A leucine ends the chain of the target, the bacterial UPF0250 protein A3E87_08110, closing a short strand that lies beside a helix and a loop. The binder is a nanobody, numbered sequentially. Every structure and binding outcome here is computed, not measured.

Target: MPTEQPSALQFPCEFPIKVIGNNSETFEIEVLTIIKQYVRNLRENAIRTKPSKNSKYLAITITINAQSQQQLDTIYQALNQCPLVQIAL

Starting nanobody: QVQLQESGGGLVQAGGSLRLSCAASGTGVRLSNVGWYRQAPGKERELVAGININDRTVYADSVKSRFTISRDNAKNTVYLQMNSLKPEDTAVYYCAARTLLGGARLYWGQGTQVTVSS

Folding the sequences together gives this model.
């Protein structure tokens, strides 16, 4: 049960971006391509994936060191426009 | 300041239906990506359904074809229509949403109880 609303972010901060789409290598590559347009230095362990129970969907979590609200908003706008992304959470 | 309020929960017999609502309030608020989550006692919270800004949807396997997520942007409200309810759907249901301008901030409702009797 969530007991707190998130407060305004203080930058820089570690921020997990969760993206869900159809489970394919093309989806994974496209999401990473989008993130790398706005994030210079992803850590080696920044990316985690979890397929759905029947492997139809893939959830990708990319943890970035976010530098500003504008960076995050731009990333989410790009993810929302990507045809392979069902939802960015 | 954005506030989310879930409603529509209650007690229903197996096979029945409920419609949950998640209404957003706040000056200038427009919802973008929204998820419905549920948490049963002793279990981890799970995503049940999500709808993005372009009305694309995702569903958990356990609810596919029985639940439908939808949105009414004029009312700043997202719905979860739950049909063919089963006792295993018993949980507290939460909505979580992002807004168009806030992007990264995720707001949570306080939850609404759904109890499905056999």
């Amino acid at each position: 049960m969530p007991t707190e609303q998130p407060s305004a972010l203080q930058f820089p901060c570690e921020f997990p971006i969760k993206v869900i789409g159809n489970n394919s290598e093309t989806f994974e590559i496209e999401v990473l391509t989008i993130i790398k347009q706005y994030v210079r230095n992803l850590r080696e362990n920044a990316i985690r994936t979890k397929p759905s129970k029947n492997s139809k969907y893939l959830a990708i979590t990319i943890t970035i060191n976010a530098q500003s609200q504008q960076q995050l908003d731009t990333i989410y706008q790009a993810l929302n426009q990507c045809p392979l992304v069902q939802i960015a959470l | 300041q954005v506030q989310l309020q879930e409603s529509g929960g209650g007690l229903v017999q197996a096979g029945g239906s409920l419609r949950l609502s998640c209404a957003a309030s706040g000056t200038g608020v427009r919802l973008s990506n929204v998820g419905w989550y549920r948490q049963a006692p002793g279990k981890e919270r799970e995503l049940v359904a999500g709808i993005n800004i372009n009305d694309r949807t995702v569903y958990a396997d356990s609810v596919k074809s029985r639940f439908t997520i939808s949105r009414d942007n004029a009312k700043n409200t997202v719905y979860l229509q739950m049909n063919s309810l089963k006792p295993e759907d018993t949980a507290v249901y939460y909505c979580a949403a992002r807004t168009l301008l806030g992007g990264a901030r995720l707001y949570w409702g306080q939850g609404t109880q759904v109890t499905v009797s056999s």

Each variant is compared with the parent, the best design so far.

## Position 50

Does changing glycine 50 to methionine make a better binder? No, the prediction is far worse. This CDR2 glycine only grazes the target's Ile87, and the variant cannot be placed reliably. There may be little room for a side chain.

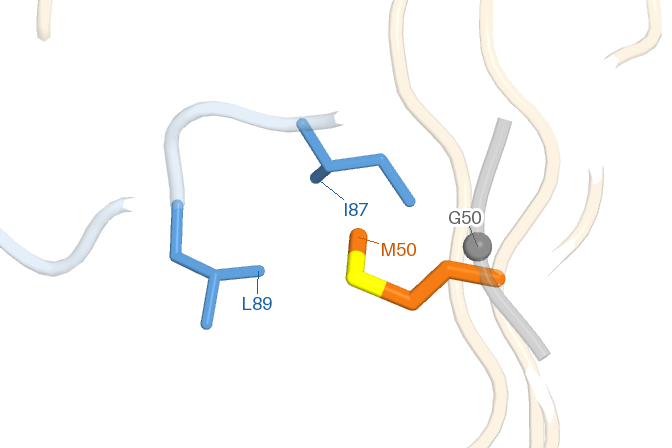
Glycine 50 to methionine near Ile87 and Leu89, with the old residue gray, the new orange and the target blue. These views use one predicted model apiece and draw its polar contacts as dashes; some don't hold up in repeat predictions, and the text doesn't count them.

## Position 55

How does aspartate 55 to glycine affect recognition? Predicted recognition improves, and this variant becomes the parent. Neither residue holds a steady contact from this CDR2 position, and the binder's Tyr94 leaves the target's Met1. The contacts do not explain the gain, though glycine may ease the loop's turn.

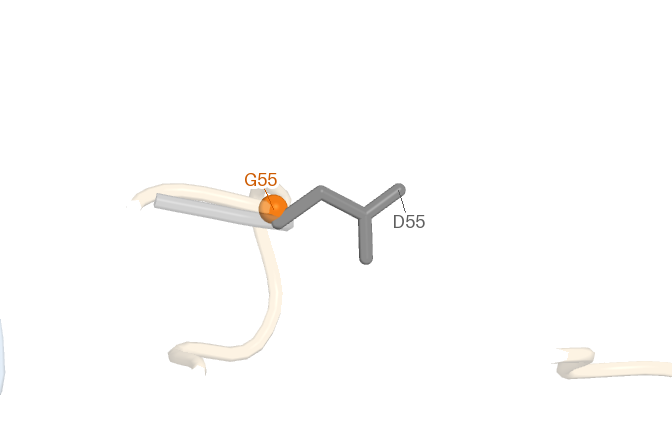
Aspartate 55 to glycine, with no target residue close enough to draw.

## Positions 56 and 105

Do arginine 56 to histidine and arginine 105 to lysine do anything to binding? Yes, they greatly weaken predicted binding. In the parent, CDR2's Arg56 hydrogen-bonds to the target backbone at Cys82, Pro83 and Val85, while CDR3's Arg105 only brushes the target. No dependable complex emerges, and this pair alone cannot show which substitution is responsible.

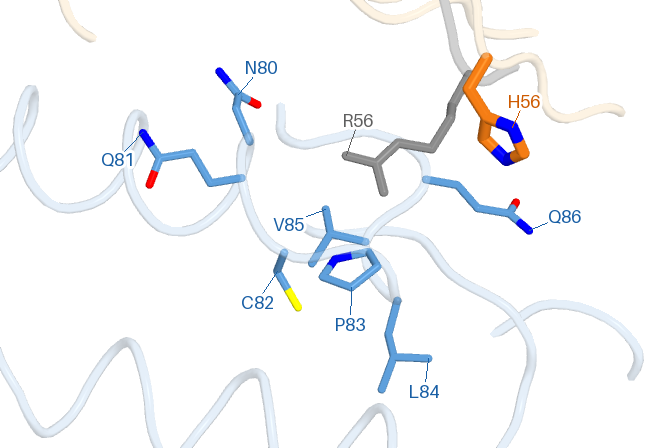
Arginine 56 to histidine beside the target's Cys82, Pro83 and Val85.

## Position 98

Would ordering arginine 98 to tryptophan give a better binder? No, a much worse one is expected. This CDR3 arginine lies against the target's Tyr76 and Leu89, hydrogen-bonding to Tyr76 and the Leu89 backbone. The variant finds no convincing placement, perhaps because a rigid ring cannot copy arginine's flexible, polar reach.

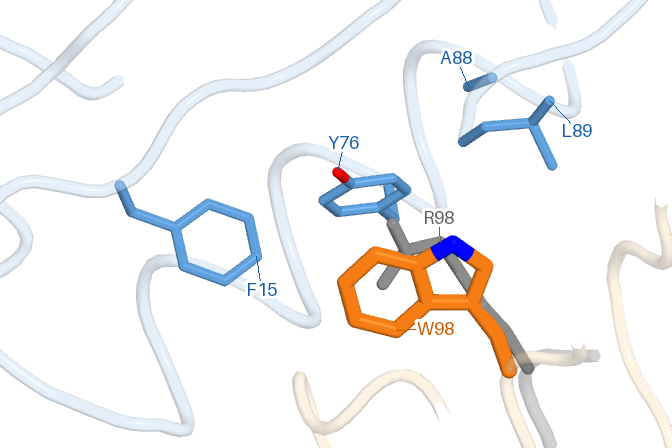
Arginine 98 to tryptophan near the target's Tyr76 and Leu89.

## Position 33

Does asparagine 33 to glycine improve the binder? No, it is predicted to be worse. This CDR1 asparagine rests on the target's Ile87 and hydrogen-bonds to Asn80 and the Ala88 backbone. Glycine merely skims Ala88 and Leu89, suggesting that the amide ties the target's helix and strand to the binder.

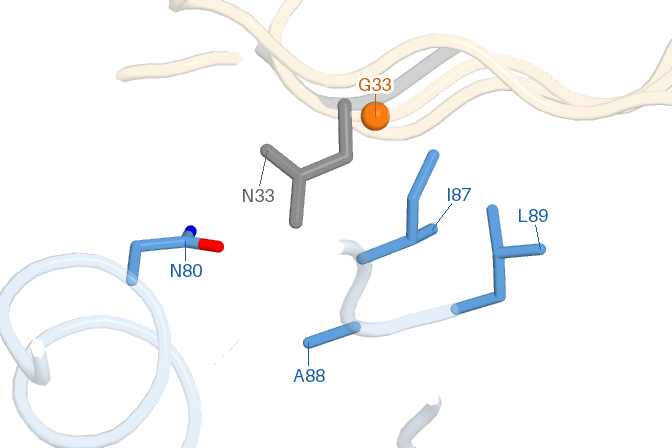
Asparagine 33 to glycine near the target's Asn80, Ile87 and Ala88.

## Position 57

What does threonine 57 to glutamate do for recognition? Modelled recognition suffers. The CDR2 threonine grazes the target's Tyr57 and Gln86, and glutamate only Gln86. The binder's Asn52 settles against Gln86 while its Arg98 stops resting on Leu89, so the cost may be indirect.

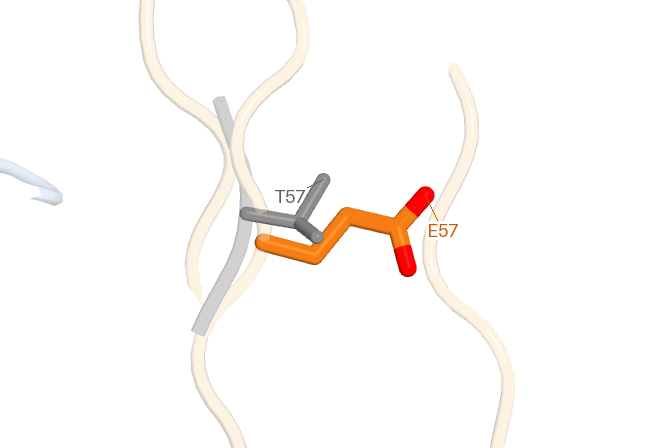
Threonine 57 to glutamate, with no target residue within drawing range.

## Positions 34 and 56

Do valine 34 to isoleucine and arginine 56 to lysine alter binding? Yes, computed binding falls sharply. CDR1's Val34 scarcely meets the target's Ile87, whereas Arg56 grips the loop backbone. The variant has no reliable placement. Lysine keeps the charge but lacks arginine's broad hydrogen-bonding tip, a plausible cause, although neither substitution is tested alone.

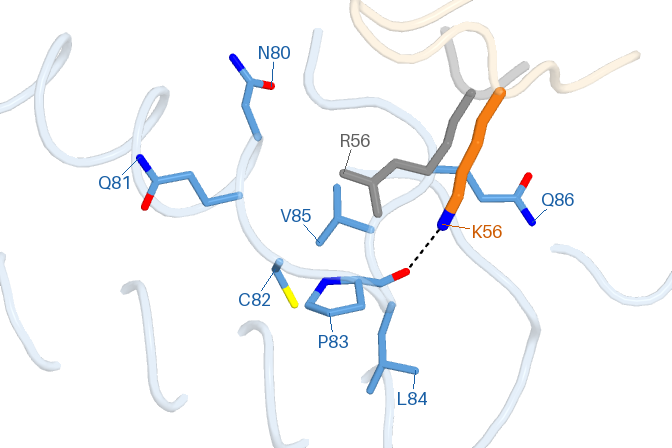
Arginine 56 to lysine beside the target's Cys82, Pro83 and Val85.

## Position 51

Is isoleucine 51 to tryptophan worth ordering? No, the predicted binder is worse. Both residues at this CDR2 position just brush the target's Ile87. The binder's Asn33 and Asn52 lose their seat on Ile87, while Asn33 gains Leu89 and Arg98 bonds to the Ala88 backbone. The bulky ring probably shifts its neighbours.

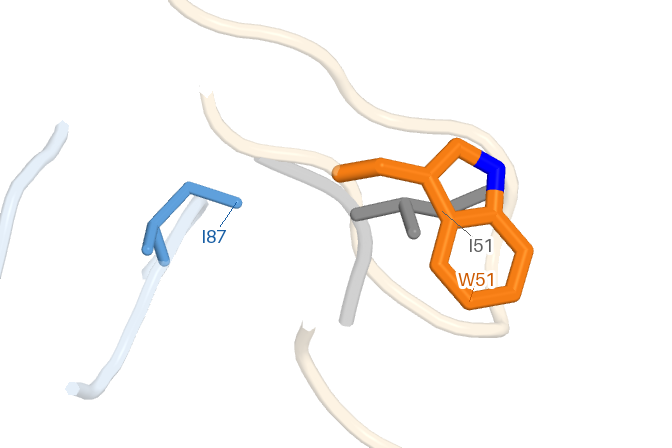
Isoleucine 51 to tryptophan near the target's Ile87.

## Positions 50 and 104

Do glycine 50 to isoleucine and alanine 104 to tyrosine make a better binder? No, a far worse one is predicted. Gly50 sits near the target's Ile87, and CDR3's Ala104 nestles against Phe15, Leu72 and Tyr76. No trustworthy complex forms. Crowding at 50 would fit the methionine result, but either enlargement could be responsible.

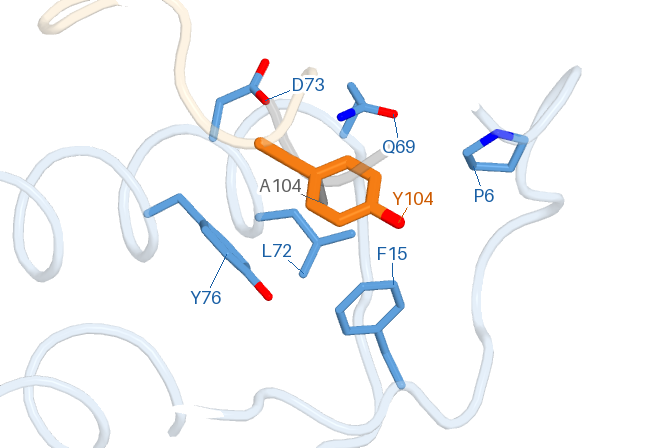
Alanine 104 to tyrosine among the target's Phe15, Leu72 and Tyr76.

## Position 105

How does arginine 105 to lysine alone affect recognition? Predicted recognition is essentially the same, so the parent stays. Where arginine makes glancing contact, lysine lies along the target's Pro6 and Ser7 and hydrogen-bonds to their backbone. Extra contacts with this possibly mobile tail seem to add little.

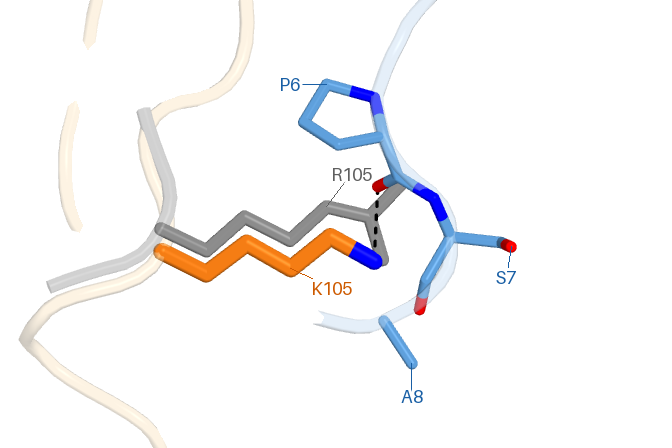
Arginine 105 to lysine beside the target's Pro6, Ser7 and Ala8.

## Position 56

Does arginine 56 to histidine alone change binding? Yes, modelled binding is far weaker. The variant cannot be placed with confidence, so this substitution suffices to explain the earlier result with lysine 105. Histidine is probably unable to match arginine's spread of hydrogen bonds across the target backbone at Cys82, Pro83 and Val85.

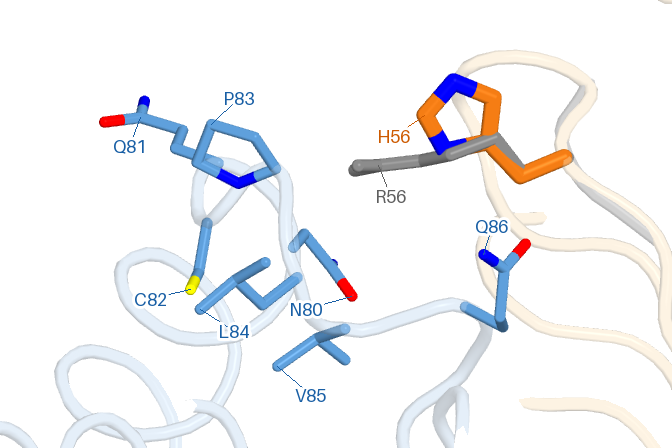
Arginine 56 to histidine, laid onto the parent's pose near the target's Cys82, Pro83 and Val85.

## Position 33 again

Would ordering asparagine 33 to lysine give a better binder? No, the expectation is much worse, with no settled complex. Asparagine's amide can both donate and accept hydrogen bonds between the target's Asn80 and Ala88. Lysine only donates, and may be too long for this spot.

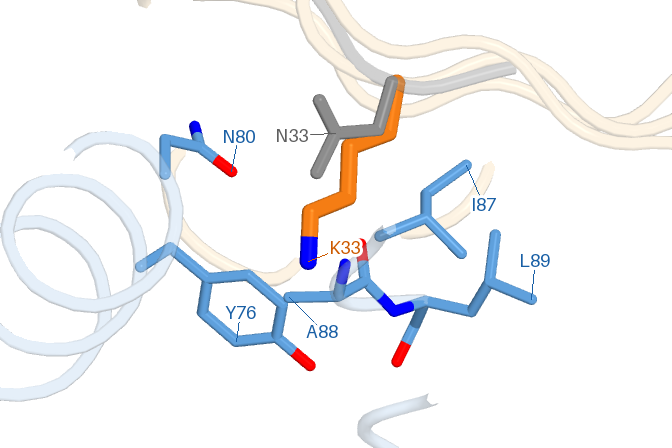
Asparagine 33 to lysine, overlaid on the parent's pose near the target's Asn80, Ile87 and Ala88.

## Positions 54 and 103

Do asparagine 54 to threonine and glycine 103 to lysine improve the binder? No, the prediction is worse. CDR2 loses a hydrogen bond to the backbone of the target's Asn80. CDR3 loses the glycine's backbone bond to Asp73, which lysine only grazes despite their opposite charges. Either loss could matter.

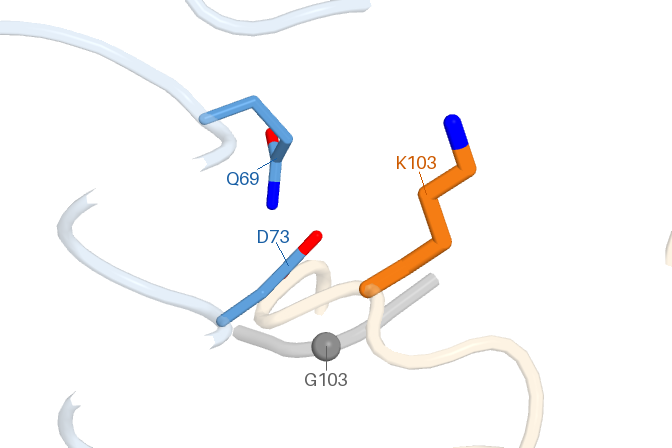
Glycine 103 to lysine near the target's Gln69 and Asp73.

## Position 58

What does valine 58 to leucine do for recognition? Computed recognition improves, making this the new parent. This CDR2 residue keeps the target's Ile20 and Gln86 and trades Ile87 for Tyr57, while the binder's Arg105 gains Leu9. The longer hydrophobic side chain probably covers the strand surface better.

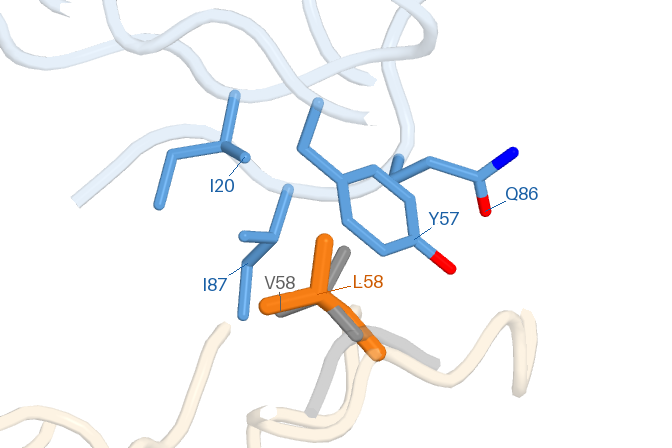
Valine 58 to leucine among the target's Ile20, Tyr57, Gln86 and Ile87.

## Positions 101 and 107

Do leucine 101 to proline and tyrosine 107 to isoleucine affect binding? Yes, predicted binding strengthens, and both join the parent. Proline gives up leucine's faint contact with the target's Asp73, and isoleucine skims Glu4 and Ser7 where tyrosine rested on Pro6. These contacts do not explain the gain. CDR3's shape may benefit, but neither substitution can be credited alone.

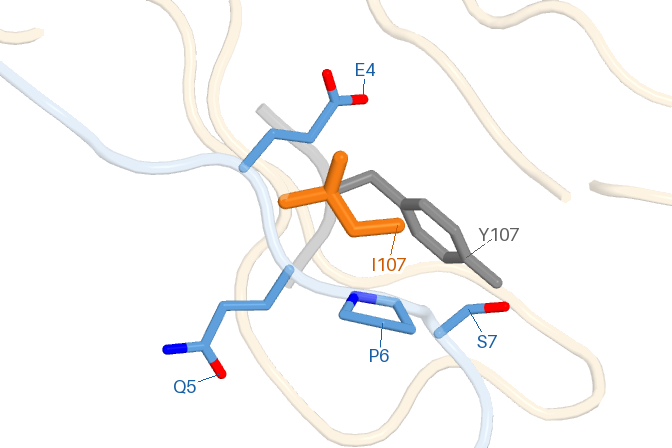
Tyrosine 107 to isoleucine near the target's Glu4, Pro6 and Ser7.

## Position 52

Is asparagine 52 to aspartate worth ordering? No, a worse binder is expected. Both residues at this CDR2 position lightly touch the target's Asn80, Gln86 and Ile87, and the binder's Arg105 gains Pro6. The contacts leave the decline unexplained, though a partly buried negative charge could be costly.

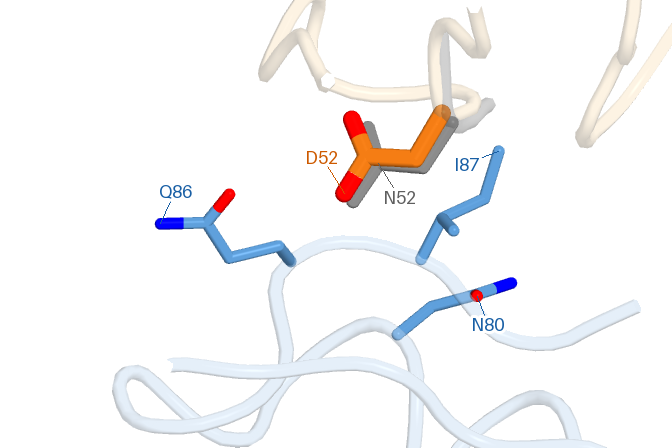
Asparagine 52 to aspartate near the target's Asn80, Gln86 and Ile87.

## Positions 33 and 59

Do asparagine 33 to leucine and tyrosine 59 to histidine make a better binder? No, the modelled result is far worse. Leucine lies against the target's Ile87 and Leu89 but drops the hydrogen bonds to Asn80 and Ala88. CDR2's position 59 loses its faint contact with the target's Tyr57, and the binder's Asp61 releases the target's Asn54. New backbone bonds elsewhere do not compensate. Losing the amide fits the other variants at 33, although histidine may contribute.

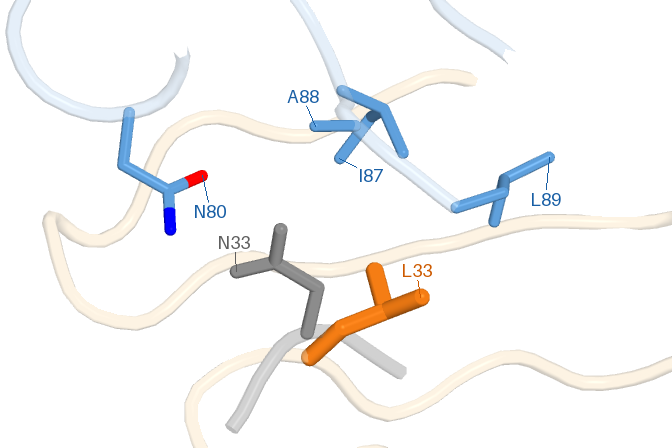
Asparagine 33 to leucine near the target's Asn80, Ile87 and Leu89.

## What the target wants

The best design carries glycine 55, leucine 58, proline 101 and isoleucine 107. Its predicted binding is far better than the start's, with moderate confidence in the interface.

Final nanobody: QVQLQESGGGLVQAGGSLRLSCAASGTGVRLSNVGWYRQAPGKERELVAGININGRTLYADSVKSRFTISRDNAKNTVYLQMNSLKPEDTAVYYCAARTLPGGARLIWGQGTQVTVSS

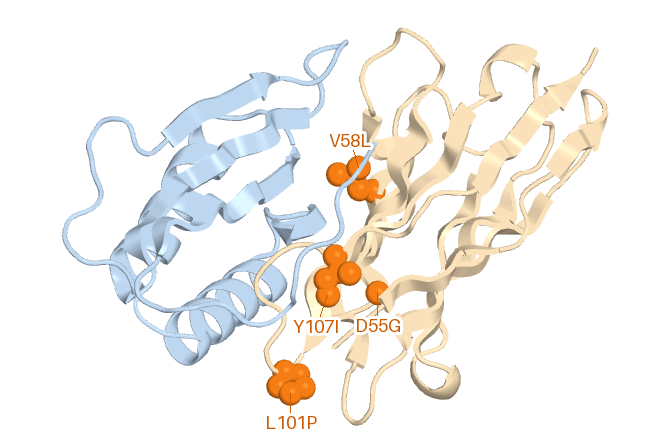
The final complex, with the target pale blue, the binder pale orange and the substituted side chains as orange spheres.

The predictions favor an interface built around the target's last strand and the helix and loop before it. In the binder, keep asparagine at 33 to bridge the target's Asn80 and Ala88, arginine at 56 to bond with the loop backbone, and arginine at 98 to lie across Tyr76 and Leu89. Leucine at 58 suits the patch of Ile20, Tyr57 and Gln86. Away from direct contact, the models prefer glycine at 55 and the pairing of proline 101 with isoleucine 107, while 105 accepts arginine or lysine.

The predictions argue against bulk at 50, 51 and possibly 104, negative charge at 52 or 57, and giving up the hydrogen bonds at 33 and 56.